The target is the allosteric (dimerisation) domain of 2-isopropylmalate synthase LeuA from Chitinophagaceae, a protein family in which this domain senses leucine and restrains the enzyme that commits carbon to leucine synthesis. The binder is a nanobody. Nothing here was measured at the bench: structures and outcomes alike are a model's predictions.

Target sequence: MKNSYLMHIDEQTTQGIPLEDISFLSSFKANLLEELLEEISVVEVTLSNPGSNEVAALIKVGAQSGEYTGYSVAIRWEAAIAKAFESIRYHIDLIANSPVKENIN

Starting nanobody: QVQLQESGGGLVQAGGSLRLSCAVSGIILSILEIYWYRQAPGKQRELVAIIDTRNNTAYADSAKGRFTISRDNTKNTVYLQMDNLKPEDTAVYYCNANLGNDDYWGQGTQVTVSS

Structure prediction before any mutation:
Amino acid sequence: MKNSYLMHIDEQTTQGIPLEDISFLSSFKANLLEELLEEISVVEVTLSNPGSNEVAALIKVGAQSGEYTGYSVAIRWEAAIAKAFESIRYHIDLIANSPVKENIN
Amino acid sequence: QVQLQESGGGLVQAGGSLRLSCAVSGIILSILEIYWYRQAPGKQRELVAIIDTRNNTAYADSAKGRFTISRDNTKNTVYLQMDNLKPEDTAVYYCNANLGNDDYWGQGTQVTVSS
Repeated sequence: MKNSYLMHIDEQTTQGIPLEDISFLSSFKANLLEELLEEISVVEVTLSNPGSNEVAALIKVGAQSGEYTGYSVAIRWEAAIAKAFESIRYHIDLIANSPVKENIN
Repeated sequence: QVQLQESGGGLVQAGGSLRLSCAVSGIILSILEIYWYRQAPGKQRELVAIIDTRNNTAYADSAKGRFTISRDNTKNTVYLQMDNLKPEDTAVYYCNANLGNDDYWGQGTQVTVSS
């Protein structure tokens, strides 16, 4: 099923990550946020290189309640995206008093 | 030591089916998000299917409706069921997981679909 929101991808890394793969993973993660956010209208994904071997993911999600931002750095672009989305989910869960379940820290 | 090992590839006629397995050792599968990638000769590796730790799944458009990813945490194994195979599905298939700053890959399994 097609997404009900616009996906904007800005791939700035030297690795040349396929836009189709970025869109695929990002849509998967954004669709899971629909459990928590009403009326997602736009998802912005920016990938860049903050250092020689790392990828930074900056995720902005526009929803009815406002804009949410997640940021993460990882060796792999998939992990950077996943962690940035998880950061957004964690903050939304804290606001709703339903925190992300944690391992005993 | 964490290992991912794919199996189940082979030669199959178009329209046929294969089930790939990704056996995980050295770490509990239930904490991993698993990606299936494939790479055809001379092409860039592409992401095909995802299963997260809560069993949510997603598929690339080229695989949607034909491939099914699943996991069996009691066997520490992820599966990729591939139905209605096409010559364009010919590739080496890899399972991958990322956890923290660690990146785990299998060695790959060859799938060849003849017309």

Residues are numbered sequentially along each chain, not by an antibody scheme. In the starting model, the nanobody lies mainly against helical parts of the target. From CDR2, I50 sits on target residues F24, L25 and F28, with D52, N56 and A58 close by on the same greasy helix. From CDR1, E33 forms a salt bridge with target K29, and Y35 rests on E78. From CDR3, N98 meets A79 and D103 forms a salt bridge with R76. The framework adds Y37 at E78, Q44 at G16 and P18, L47 at D21 and F24, and A60 at F24. Two binder arginines, R45 and R54, lie near target arginines R76 and R89, where like charges face each other.

I50L

I50, in CDR2, packed on target residues F24, L25 and F28. This variant replaced it with leucine, a side chain of the same size but different branching. Against the target, the I50L form was predicted to perform far worse than the parent sequence, which therefore stayed as it was. L50 kept only F28, and Y35 and A60 lost their contacts with E78 and F24. The likely reason is shape: leucine seems to fill this hydrophobic site less well.

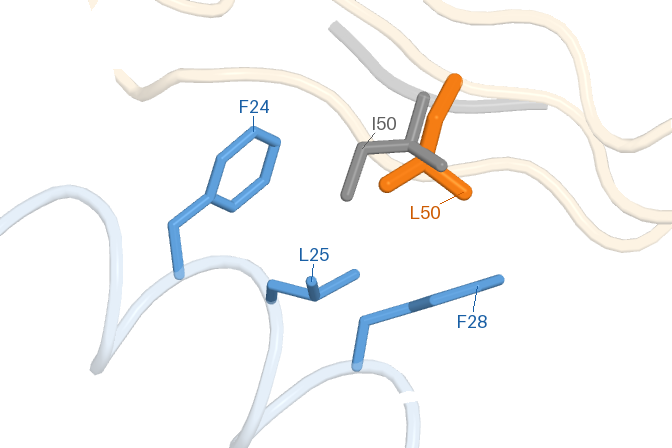
I50L near target residues F24, L25 and F28, with the old side chain in gray, the new one in orange and the target's residues in blue. Each close-up shows one of several predicted models, with close polar atoms joined by dashes; the text follows the consensus of the predictions, so the two can differ.

R54Y + A58Y + Y59L

Three CDR2 residues changed together. R54 sat near target R89, A58 packed on F24 and F28, and Y59 made only slight contact with F24. All told, the variant was predicted to bind the target far more weakly, and none of its replacements was kept. The model settled on no reliable placement, so there are no new contacts to read. Tyrosine's bulk at 58 may have crowded the helix, but the three changes cannot be separated.

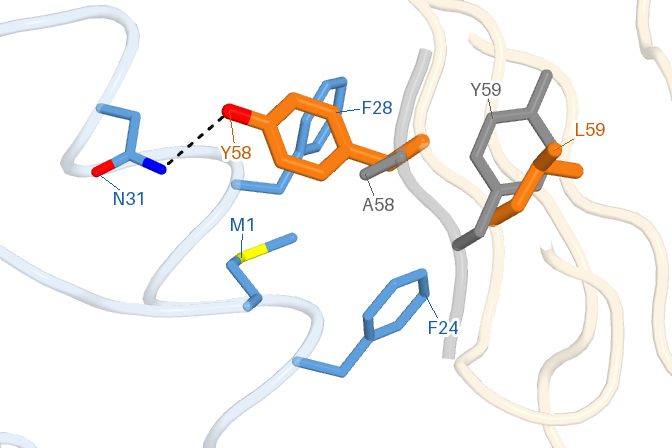
A58Y and Y59L, with target residues M1, F24, F28 and N31.

N56I + Y59E + N98R

In CDR2, N56 packed on target residues F28 and L32, while Y59 made slight contact with F24. In CDR3, N98 packed on A79. If N56I + Y59E + N98R were made, binding of this binder to the target would probably be left about as it was; the parent sequence was retained. I56 and E59 kept the old contacts. R98 stayed on A79 and gained a salt bridge with E86, but also came near K29. Attraction to one and repulsion from the other may roughly have cancelled.

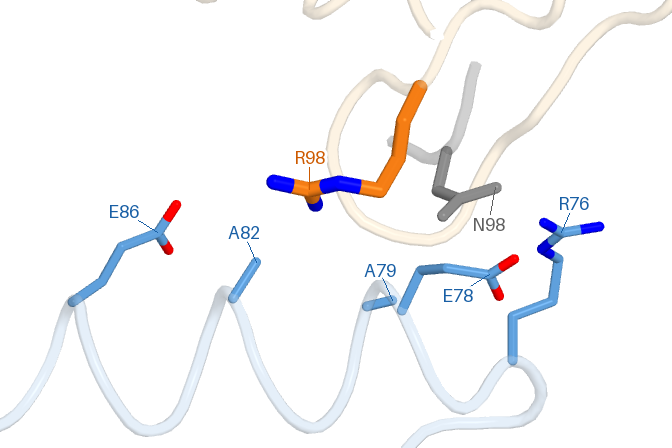
N98R, with target residues R76, E78, A79, A82 and E86.

A58V + N98R

Here A58, in contact with target residues F24 and F28, became valine, and N98, in contact with A79, again became arginine. After A58V + N98R, the predicted affinity for the target was much lower, so the parent sequence did not change. No dependable pose emerged. Because N98R had been tolerated in the previous variant, suspicion falls on valine's extra bulk at 58, though A58V was not modelled alone.

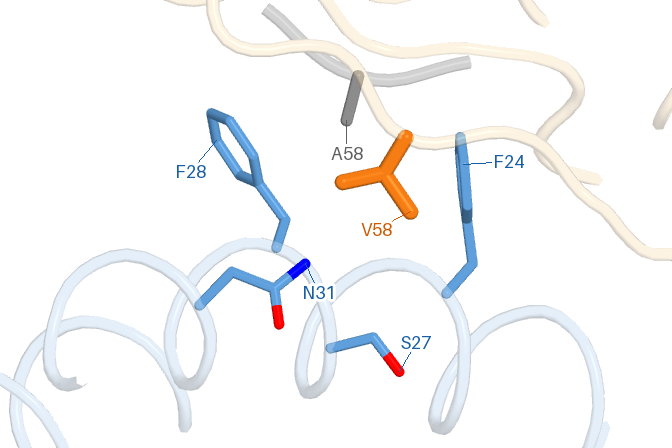
A58V, with target residues F24, S27, F28 and N31.

E33W + R54E + A58D

E33, in CDR1, formed a salt bridge with target K29. R54 lay near the like-charged R89, and A58 packed on F24 and F28. Variant E33W + R54E + A58D, scored against the target: a large predicted loss in affinity. It was set aside. The model again gave no trustworthy placement. Tryptophan cannot pair with K29 as glutamate does, and aspartate is a poor match for two phenylalanines; either could have contributed, and nothing here separates them.

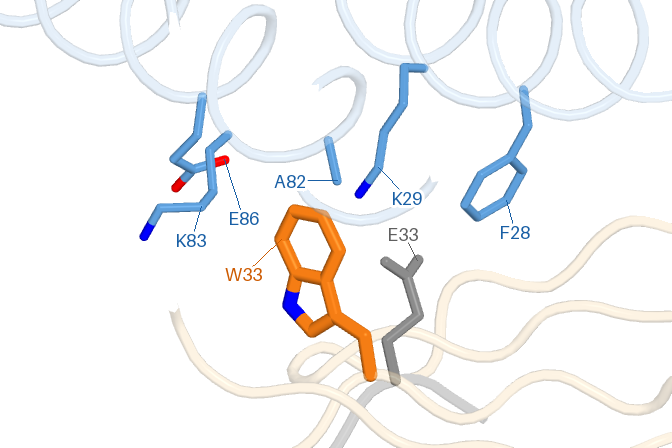
E33W, with target residues F28, K29, A82, K83 and E86.

Y35W + D103S

Y35, in CDR1, packed on target E78, and D103, in CDR3, packed on R76 and formed a salt bridge with it. As a result of Y35W + D103S, predicted affinity decreased, and the parent sequence was kept. W35 reached L25 as well as E78, and S103 held R76 through a hydrogen bond in place of the salt bridge. Elsewhere, L47 lost its backbone hydrogen bond to D21, and I50 lost L25. Tryptophan's larger size may have disturbed the surrounding fit, though the two replacements are not separated.

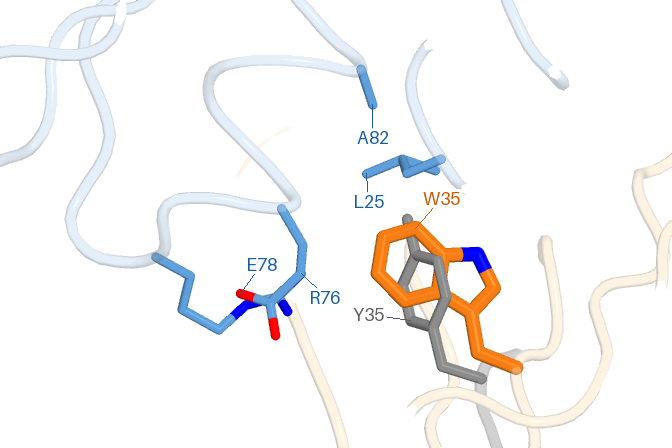
Y35W, with target residues L25, R76, E78 and A82.

Y35F + I50Y + Y59N

This variant changed Y35, which packed on target E78; I50, which packed on F24, L25 and F28; and Y59, which made slight contact with F24. Against the target, the Y35F + I50Y + Y59N form was predicted to perform far worse than the parent sequence, so it went no further. No pose could be relied on. Tyrosine is larger and more polar than isoleucine, which may suit the greasy site at 50 poorly, but the other two changes could also have mattered.

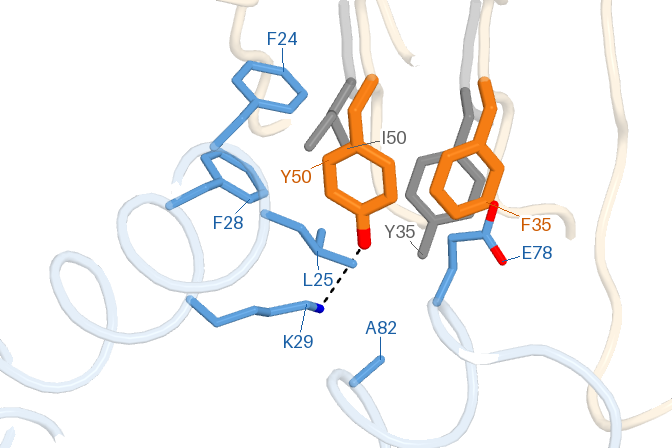
I50Y and Y35F, with target residues F24, L25, F28, K29, E78 and A82.

N96F + N101D + D103T

All three replacements lay in CDR3. N96 made slight contact with target E78, and N101 with A74 and I75. D103 packed on R76 and formed a salt bridge with it. All told, the variant was predicted to bind the target more strongly, and all three changes were carried into a new parent sequence. F96 now packed on E78, D101 on I75 and T103 on R76, while Y35 gained L25. The salt bridge was gone, so the added packing may have more than repaid it. The credit belongs to the group.

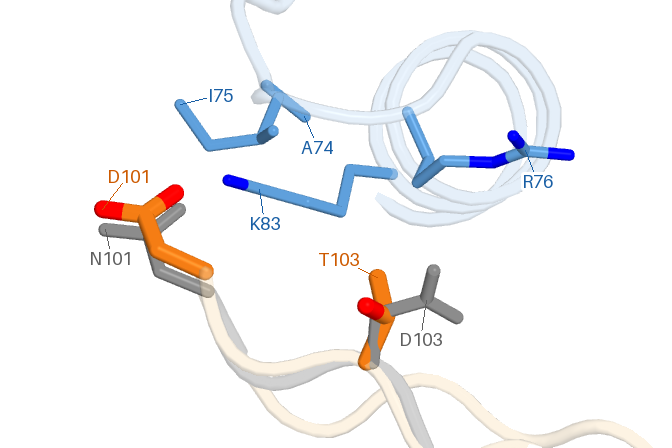
N101D and D103T, with target residues A74, I75, R76 and K83.

I28T + A58G

I28, in CDR1, had no steady contact with the target, while A58 packed on F24 and F28. If I28T + A58G were made, binding of this binder to the target would probably be improved; both replacements joined the parent sequence. T28 still made no steady contact, and G58 only skimmed the two phenylalanines. Glycine's small size may have eased a close approach at 58, but a contribution from I28T cannot be excluded.

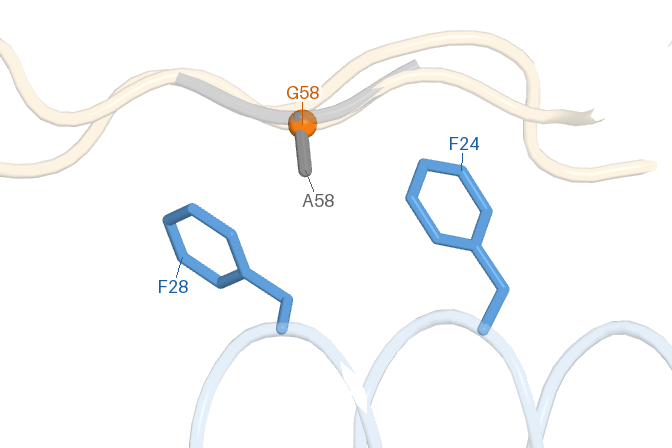
A58G, with target residues F24 and F28.

F96N

This single replacement restored the original asparagine at position 96 in CDR3, where F96 now packed on target residues R76 and E78. After F96N, the predicted affinity for the target was about the same, and the parent sequence kept its phenylalanine. N96 had no steady contact, and neighbouring N98 lost A79. The contacts do not explain why these losses cost so little.

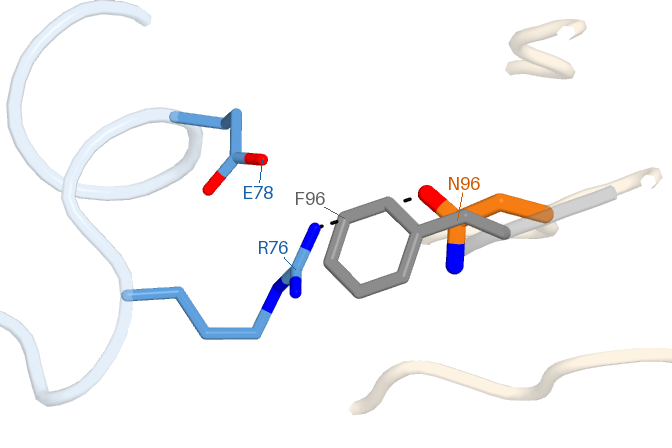
F96N, with target residues R76 and E78.

N98L

N98, in CDR3, packed on target residues R76 and A79. Leucine replaced it, with nothing else altered. Variant N98L, scored against the target: a predicted gain in affinity. L98 entered the parent sequence. It packed on A79 and no longer on R76. A likely reason is polarity: leucine is a better partner than asparagine for alanine's nonpolar side chain. As the only change, N98L can take the credit for this predicted gain.

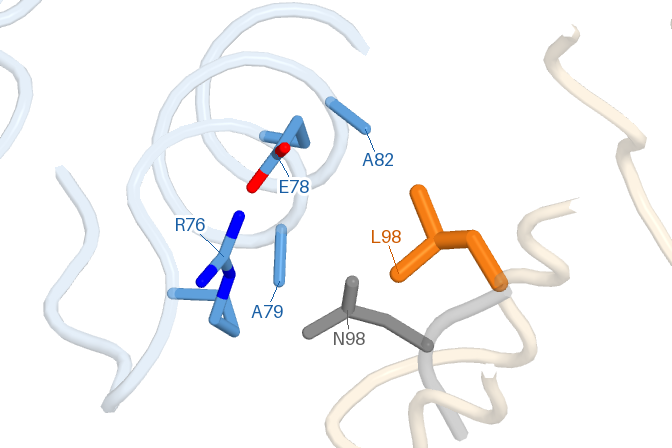
N98L, with target residues R76, E78, A79 and A82.

E33F + G100T

E33 formed its salt bridge with target K29, while G100, in CDR3, made slight contact with A79 and K83. As a result of E33F + G100T, predicted affinity fell sharply, and the parent sequence stood. F33 only grazed K29, while T100 kept the same slight contacts as glycine. Loss of the charge pairing at K29 is the likelier cause, though the two replacements were made together.

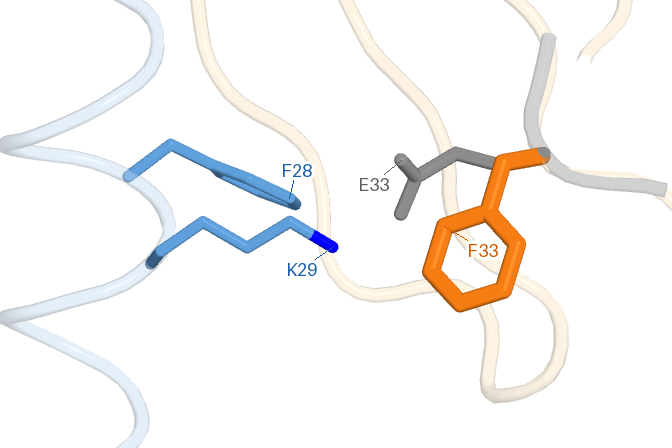
E33F, with target residues F28 and K29.

N56W + G58V + T103E

N56 packed on target residues F28 and L32, G58 lightly touched F24 and F28, and T103 packed on R76. Against the target, the N56W + G58V + T103E form was predicted to perform far worse than the parent sequence, which was left alone. The model found no convincing pose. Added bulk at 56 and 58 may have crowded the helix, but the share of each replacement is unknown.

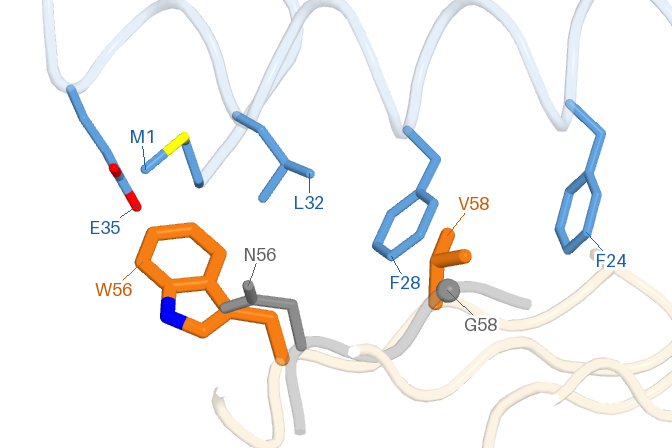
N56W and G58V, with target residues M1, F24, F28, L32 and E35.

D52Y + G58E + G100W

D52, in CDR2, packed on target F28. G58 lightly touched F24 and F28, and G100 did the same with A79 and K83. All told, the variant was predicted to bind the target far more weakly, and it was not adopted. Its placement was too uncertain to read contacts from. Each replacement is larger than the residue it displaced, so crowding is a reasonable suspicion, without singling one out.

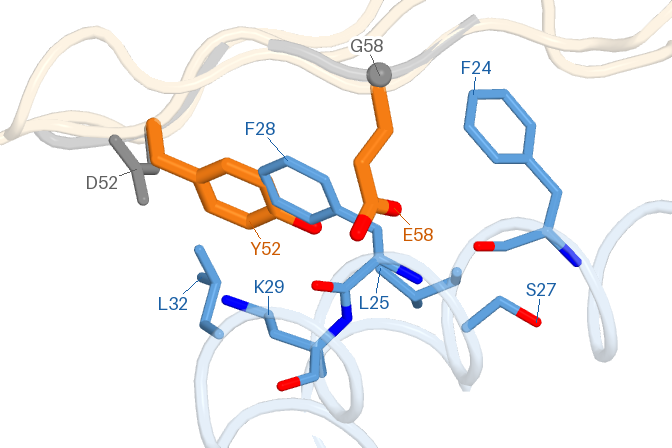
D52Y and G58E, with the variant laid onto the earlier design's pose, and target residues F24, L25, S27, F28, K29 and L32.

F96V

F96 packed on target E78, and valine now took its place alone. If F96V were made, binding of this binder to the target would probably be compromised; phenylalanine was kept. V96 made no steady contact. Valine is smaller and lacks an aromatic ring, which may explain the lost packing. Yet F96N had lost the same contact at little cost, before L98 was present, so the contacts do not settle the matter.

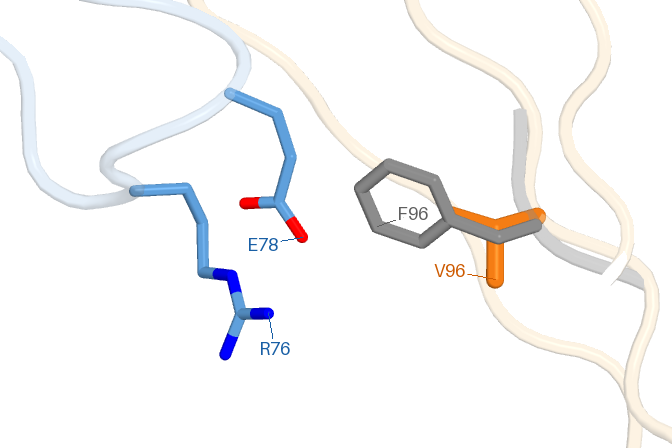
F96V, with target residues R76 and E78.

R54G

R54, in CDR2, lay near target R89, like charge facing like. Glycine removed that charge. After R54G, the predicted affinity for the target was about the same, and the parent sequence kept its arginine. G54 had no steady contact. The arginine's nearness to R89 seems to have cost little, perhaps because the two charges were not pressed tightly together.

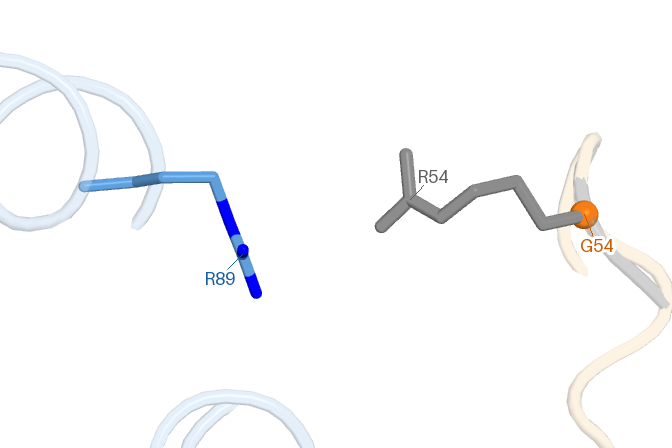
R54G, with target residue R89.

The best design overall was the parent sequence that gained N98L, predicted to bind far better than the starting nanobody: QVQLQESGGGLVQAGGSLRLSCAVSGITLSILEIYWYRQAPGKQRELVAIIDTRNNTGYADSAKGRFTISRDNTKNTVYLQMDNLKPEDTAVYYCFALLGDDTYWGQGTQVTVSS

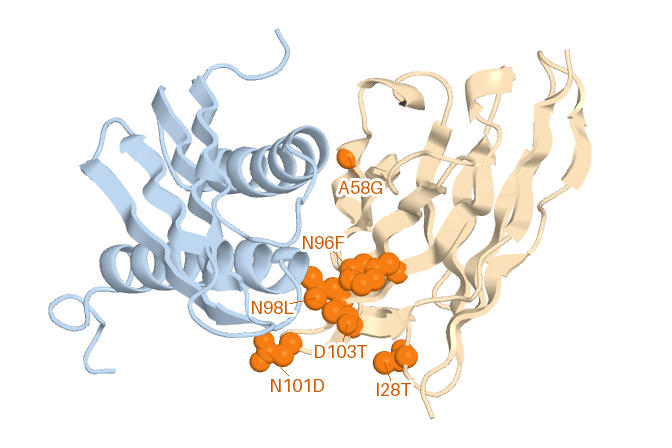
The whole final complex, with the target in pale blue, the binder in pale orange and the side chains that differ from the start as orange spheres.

What this target wants from a binder

The predictions favor a snug, hydrophobic fit against the target helix bearing F24, L25 and F28. Isoleucine at binder position 50 suits it: leucine alone brought a large loss, and tyrosine appeared in a failing group. Position 58 should stay small. Glycine arrived in an improved pair, whereas every group with valine, tyrosine, aspartate or glutamate there did far worse. At 56, asparagine is the safe choice; isoleucine was tolerated in company, and tryptophan appeared only in a failing group.

Near K29, position 33 favors an acidic side chain, since both groups that put an aromatic there lost heavily. Tyrosine is the prudent choice at 35, although its replacements were never modelled alone.

In CDR3, leucine at 98 has the clearest support, facing A79. Phenylalanine at 96 is preferred to valine beside that leucine, though asparagine had matched it earlier. Aspartate at 101, which forms a salt bridge with K83 in the final model, and threonine at 103, against R76, came in with F96 as a group, so their separate worth is unknown. Position 54 needs no particular contact: glycine did as well as arginine.

Above all, the predictions advise against bulk at 58 and against giving up the acid at 33.